# A helical minibinder against the flagellar chaperone FliS

The target is the flagellar secretion chaperone FliS from an unclassified Spirochaetota: MDKENILHYRETQIKTASKGKLIVILYDGLLRFLDIALENIPKKKYDVVNNNIIKAQDIITELIMSLNMDAGDISQKLFSIYTFFNKMLIEGNMKKDPKPIIFVRKMAAELRDAWNQIANKGGTPDIEDMKKDGGIDVAG

The starting binder has 66 residues: MLTEEEVLLKLAEAYFKTFKKIKDFAEEYGSDDEEIKEIAKEVSENMVALALLYAKYYNKYKKEQQ

In silico complex, binder last:
């Protein structure tokens, strides 16, 4: 039996079914570290803030590594989002400014919800909800 | 059960919204940091490409339902 062919087949199936659950777990960890950092900025516990931002950046690195850069154009485009998140976390941690950290947390929560819907097959498309939440930008 | 195309459509939609919000935040946060400006420019360029990809998968998805 050709082990290499079986591994590629299993990787495709595992990638579709279980990757979403792994991504959600990573996002949940990211949100936890960001929340701890945000709670501790006004307390001026900056060692705690720094440690948890570093952990959040480690999770973003795992999300980058989970992208299959060879598999498609969308994976390559997603790299820029995670790079922006890392830069914003660096800025927020360096300045002890919660604004860019809050932004990253908000985006991570929205992306986590999208991946959770994929992992659980539980959602209808959000197109109608996008109209309700501020409309779809049709200027494209 | 979601097909691969339906998964890609949902992801493209979510990430397109994220690109748009990143563009808006980078403009409002207004940093003089040249690295932030350069990353935000890259994000903006990717937003156009992602919108085209989203349109491609949306057309495939609609076609298969009909």
């Amino acid at each position: 039996m050709d082990k290499e062919n079986i591994l590629h087949y299993r990787e495709t199936q595992i990638k579709t079914a279980s990757k979403g659950k792994l991504i959600v777990i990573l996002y949940d960890g990211l949100l936890r570290f960001l929340d701890i950092a945000l709670e501790n900025i006004p307390k001026k516990k900056y060692d705690v803030v720094n440690n948890n931002i570093i952990k959040a950046q480690d999770i973003i690195t795992e999300l980058i590594m989970s992208l299959n850069m060879d598999a498609g154009d969308i994976s390559q485009k997603l790299f820029s989002i995670y790079t922006f998140f890392n830069k914003m976390l660096i800025e927020g941690n360096m300045k002890k400014d919660p604004k860019p950290i809050i932004f990253v947390r908000k985006m991570a929560a929205e992306l986590r919800d999208a991946w959770n819907q994929i992992a659980n097959k539980g959602g209808t498309p959000d197109i109608e909800d996008m109209k309700k939440d501020g409309g779809i930008d049709v200027a494209g | 059960m979601l097909t691969e195309e339906e998964v890609l459509l949902k992801l493209a939609e979510a990430y397109f919204k994220t690109f748009k919000k990143i563009k808006d935040f980078a403009e409002e946060y207004g940093s003089d940091d040249e690295e932030i400006k350069e990353i935000a420019k890259e994000v903006s360029e990717n937003m156009v490409a992602l919108a085209l990809l989203y349109a491609k998968y949306y057309n495939k998805y609609k076609k298969e339902q009909q």

The site on FliS is mostly helical, with a hydrophobic stretch that includes I74, I81, F84, M88, F103, M107, L111, W115 and I118, bordered by charged residues. Binder helix 1 runs along it, with helix 2 alongside. All structures and binding effects here are computed, not measured. Each design is built on the current lead, the best so far, and substitutions always refer to the binder.

## Helix 1 over the hydrophobic stretch

L8→Y + F25→V + Y29→E is predicted to impair binding severely. In the starting binder, F25 nestles among target F84, M88, P100 and F103, Y29 hydrogen-bonds to target D97, and L8 only grazes target I74. The variant cannot be placed reliably. Losing two aromatic rings is a plausible cause, though the three effects cannot be separated.

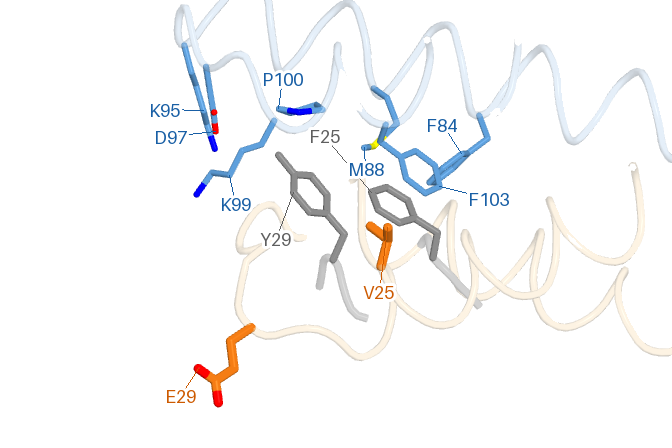
F25→V and Y29→E, with old side chains gray, new ones orange and target residues, including F84, M88, D97 and F103, blue. In every panel, a dashed line is a polar contact in that particular model; the text goes by what most predictions agree on, which may be fewer bonds.

With T18→F, predicted affinity declines from the current lead. Binder T18 sits against target I81, M107 and L111, and the variant has no dependable docking geometry. These neighbours are hydrophobic, so I suspect the ring is simply too large.

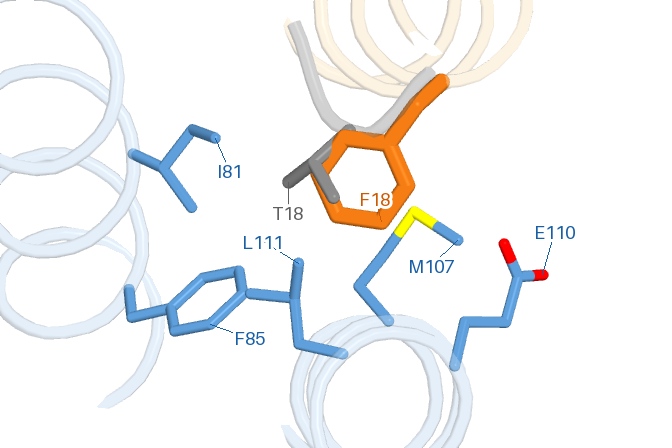
T18→F among target I81, F85, M107 and L111.

For this binder, T18→M + A26→Y hinders modelled binding. Both enlarge small side chains already touching the target, T18 at target I81, M107 and L111, and A26 at target F84. Crowding is again plausible, but the variant's placement is too uncertain to show it.

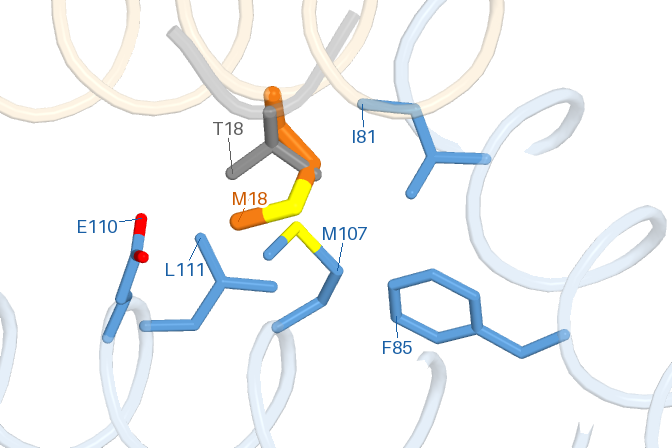
T18→M beside target I81, M107 and L111.

F25→I + Y29→W is expected to weaken binding greatly. Isoleucine removes the ring that meets target F84 and F103, while tryptophan lacks the hydroxyl that tyrosine can offer target D97. No trustworthy complex emerges, which suggests that hydrophobicity alone is not enough for this pair.

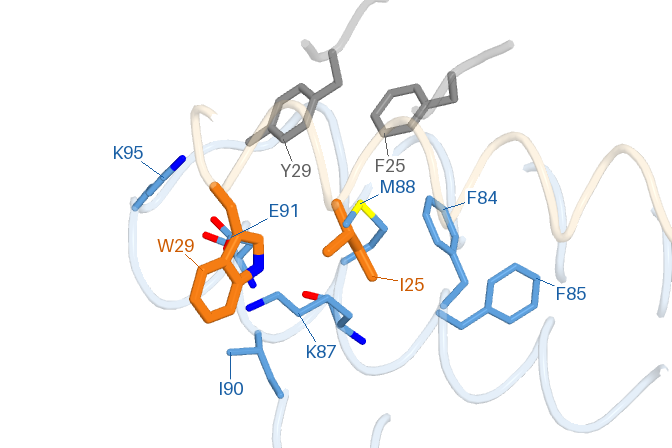
F25→I and Y29→W, with the variant laid onto the earlier design's pose, near target F84, K87, M88 and E91.

K21→N + E42→D improves predicted affinity and becomes the current lead. Binder N21 keeps the lysine's contacts with target F103 and M107 but gives up its salt bridge to E110. Binder position 42 merely brushes target S80 either way. The contacts do not explain the gain.

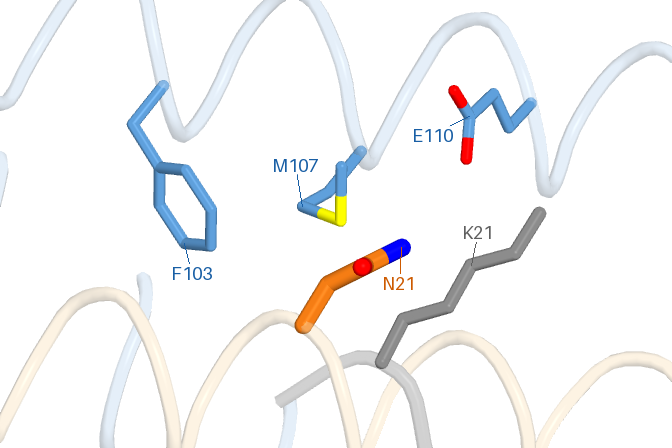
K21→N with target F103, M107 and E110.

## Contacts along both helices

K10→R + Y29→L + L53→M strongly hinders computed binding. In the current lead, K10 has no consistent partner, L53 touches target I74, and Y29 lies against target E91, K99 and P100 while hydrogen-bonding to D97. The variant's binding mode is unresolved. Losing the tyrosine is my first suspect, though it is not tested alone.

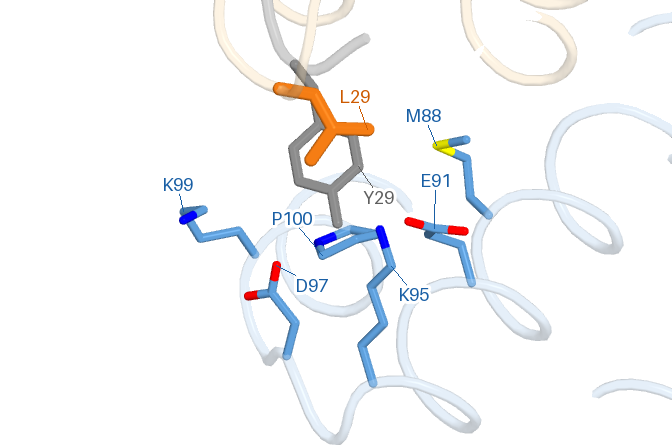
Y29→L near target E91, D97, K99 and P100.

L2→M + Y15→A + T18→V appears in the model to improve binding, and all three are carried forward. Binder M2 reaches target I118 and K121, where leucine only skimmed G122. Binder V18 keeps the threonine's neighbours and adds target F85, as might suit a nonpolar residue of similar size. Binder A15 gives up the tyrosine's extensive packing and its hydrogen bonds to target Y82 and W115.

The binder also shifts. Its L11, F19 and N46 make new interactions with target I74, S80 and K77 respectively, while its I22 leaves target I81 and its F25 and A26 leave target F84. The gain may belong to the whole rearrangement.

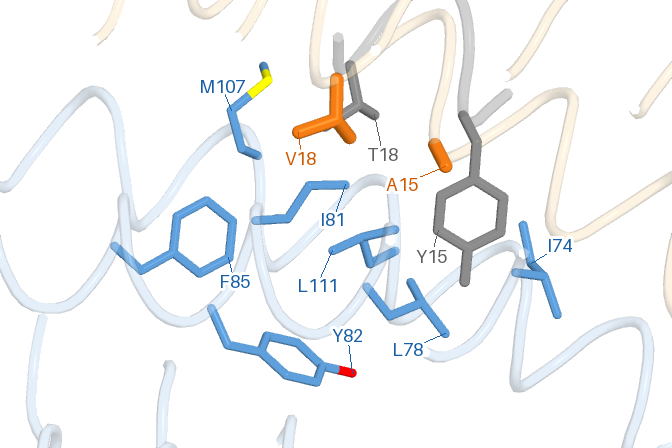
T18→V and Y15→A among target L78, I81, Y82, F85, M107 and L111.

With K10→E + L50→F, predicted affinity falls far below the current lead. Binder K10 by now hydrogen-bonds to target Q117 and rests on I118, whereas the shorter glutamate scarcely reaches either. Binder F50 keeps target K77 and adds I74, while binder Y29 loses its packing against target D97. Either the lost lysine contacts or the added bulk could be responsible.

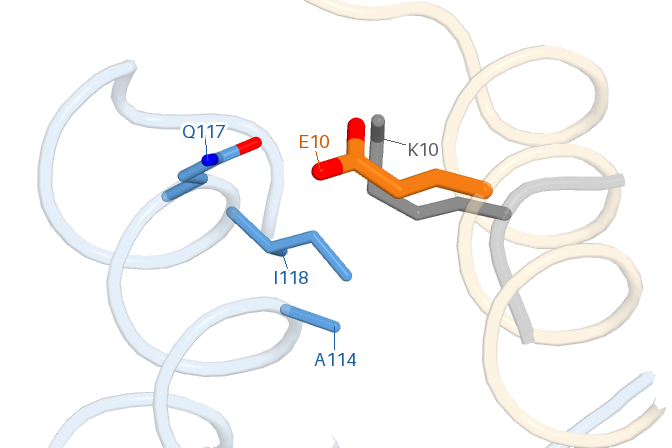
K10→E opposite target A114, Q117 and I118.

For this binder, V18→F + F25→W is a large setback in modelled binding. Binder V18 fits among target I81, F85, M107 and L111, and binder F25 among target M88, K99, P100 and F103. Enlarging both leaves no reliable placement. That agrees with limited room at position 18, although the tryptophan may contribute.

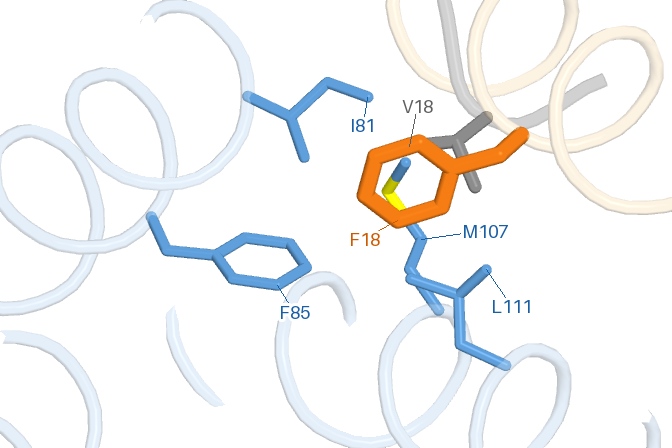
V18→F among target I81, F85, M107 and L111.

A14→V + L50→V is predicted to improve binding and gives the new current lead. Where alanine hardly reached the target, binder V14 meets target E110, L111 and A114, probably filling spare space. Binder V50 retains target K77, and binder L53 gains target I74. Packing of binder K10 and N46 against target Q117 and K77 is lost. Neither valine can take sole credit.

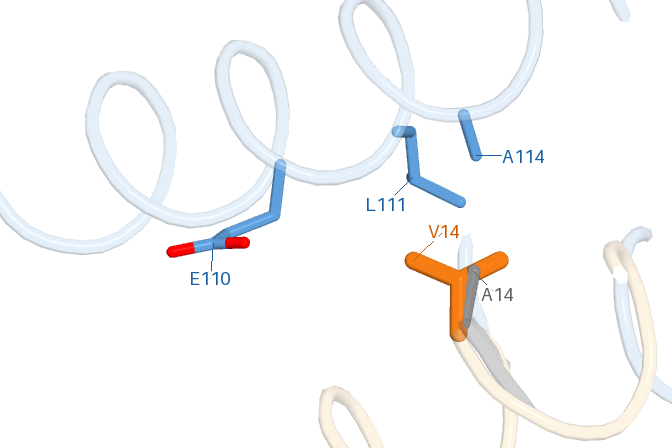
A14→V facing target E110, L111 and A114.

## The N-terminal end of the binder

M1→F leaves predicted affinity about level with the current lead and is not kept. A backbone-to-backbone hydrogen bond with target K121 gives way to contacts with target Y9, Q13 and G122, apparently an even trade.

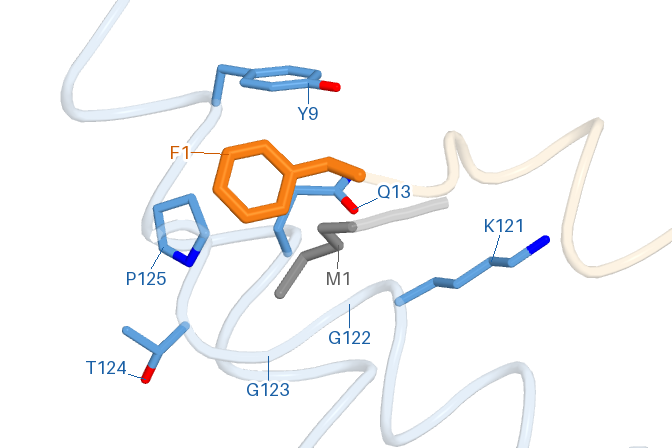
M1→F near target Y9, Q13, K121 and G122.

V7→Y + A15→F greatly hinders computed binding. Binder Y7 extends beyond target I118 to T124 and P125, and binder F15 engages target I74, K77, L78, I81 and L111, where alanine made little contact. Binder A26 regains target F84, but binder M1, K10 and V14 lose interactions with target K121, A114 and E110 respectively. The rings may gain their contacts at the expense of how helix 1 is seated.

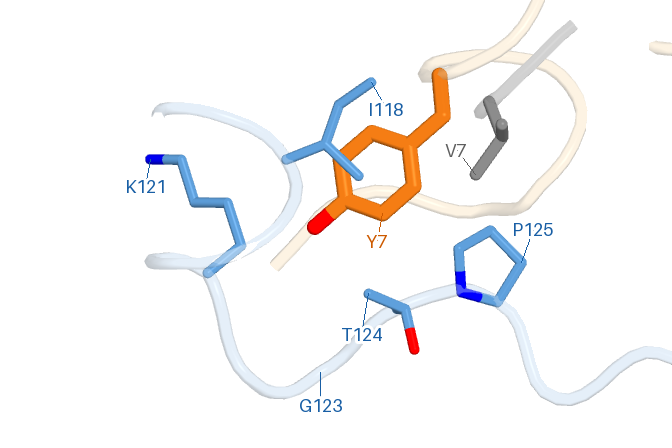
V7→Y beside target I118, T124 and P125.

## The aromatic patch and its flanks

N21→Y + V50→Q is expected to impair binding sharply. The immediate target partners are unchanged: F103 and M107 for position 21, and K77 for position 50. Elsewhere, binder V18 loses target F85 and the hydrogen bonds to target K77 and K121 disappear, although binder L53 gains contact with K77. The cost may therefore be spread across the interface.

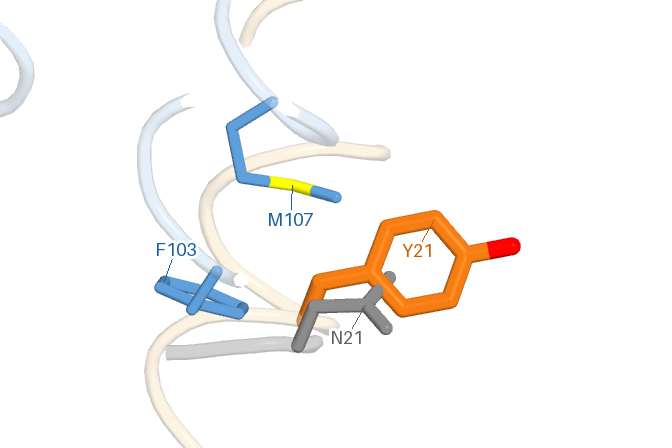
N21→Y against target F103 and M107.

With E35→Y, predicted affinity shows no real departure from the current lead, which stands. A salt bridge to target K87 becomes packing against the same lysine. Lysine offers both a charged tip and an aliphatic stem, which may be why either partner serves.

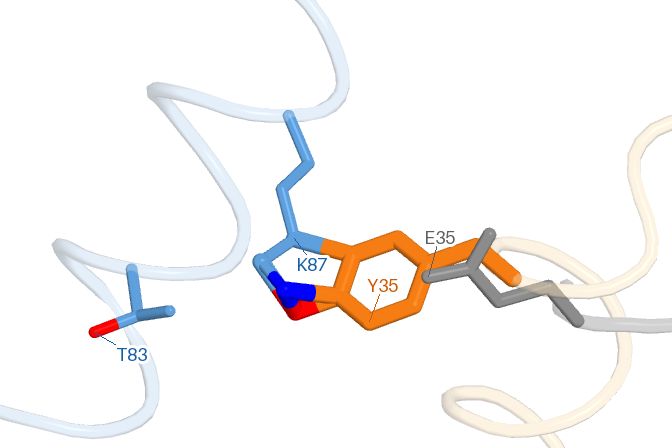
E35→Y with target T83 and K87.

For this binder, I22→M helps modelled binding and is kept. Methionine retains target F84 and F103 and also reaches I81, probably because its longer, unbranched chain adapts better to the space. Binder V43 gains target F84, while binder M1 loses its backbone hydrogen bond to target K121. Here the gain traces to a single substitution.

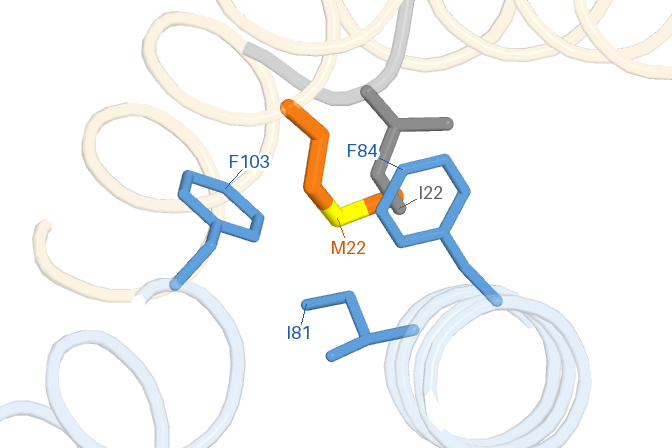
I22→M among target I81, F84 and F103.

L8→M + A12→G is predicted to impair binding severely. Binder M8 makes fuller contact with target I74 than leucine did, while position 12 stays marginal. The binder shifts, its E35 gaining a salt bridge to target K87, its K56 losing one to target D73, and its Y29 losing packing against target D97. Glycine may also destabilize helix 1.

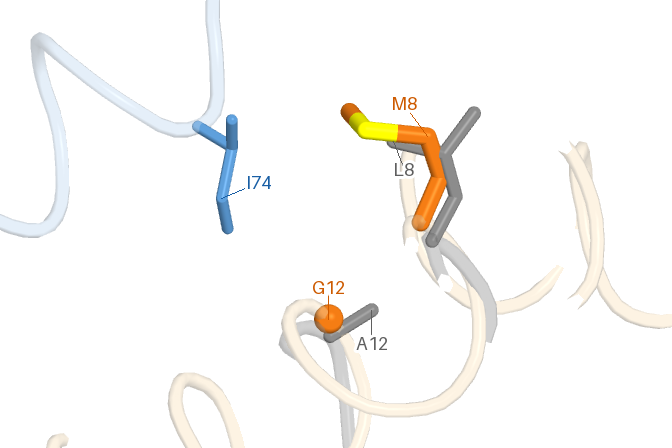
L8→M and A12→G near target I74, with the old binder laid onto the new pose.

## The interface as a whole

The best design carries L2→M + A14→V + Y15→A + T18→V + K21→N + I22→M + E42→D + L50→V. It is predicted to bind far better than the starting binder, with a confidently modelled interface.

Its sequence is: MMTEEEVLLKLAEVAFKVFKNMKDFAEEYGSDDEEIKEIAKDVSENMVAVALLYAKYYNKYKKEQQ

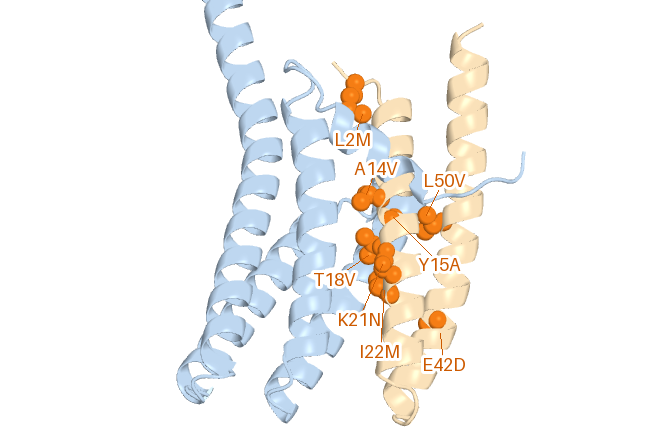
The whole final complex, with the target pale blue, the binder pale orange and side chains that differ from the start as orange spheres.

The predictions favor a ridge of medium-sized nonpolar side chains along helix 1. Binder V7 and L11 cover target I118, binder V14 and V18 meet target L111, and a flexible methionine at 22 spans target I81, F84 and F103. Binder F25 and Y29 are worth keeping for their rings near target P100 and the hydrogen bond to target D97. Every design replacing either fares far worse, though always with multiple substitutions.

On helix 2, aliphatic residues at 36, 39, 43 and 53 cover target M88, F84 and I74. Polar partners line the edges, with binder K10, K17, N46 and K56 meeting target Q117, E110, K77 and D73 respectively. Binder positions 1 and 35 accept an aromatic residue without clear benefit.

The predictions disfavor a bulky residue at 18 and, less certainly, added rings at 7, 15, 21 or 50, an acid at 10, or glycine at 12. On this surface they favor side chains sized to the available space over larger ones that simply touch more of the target.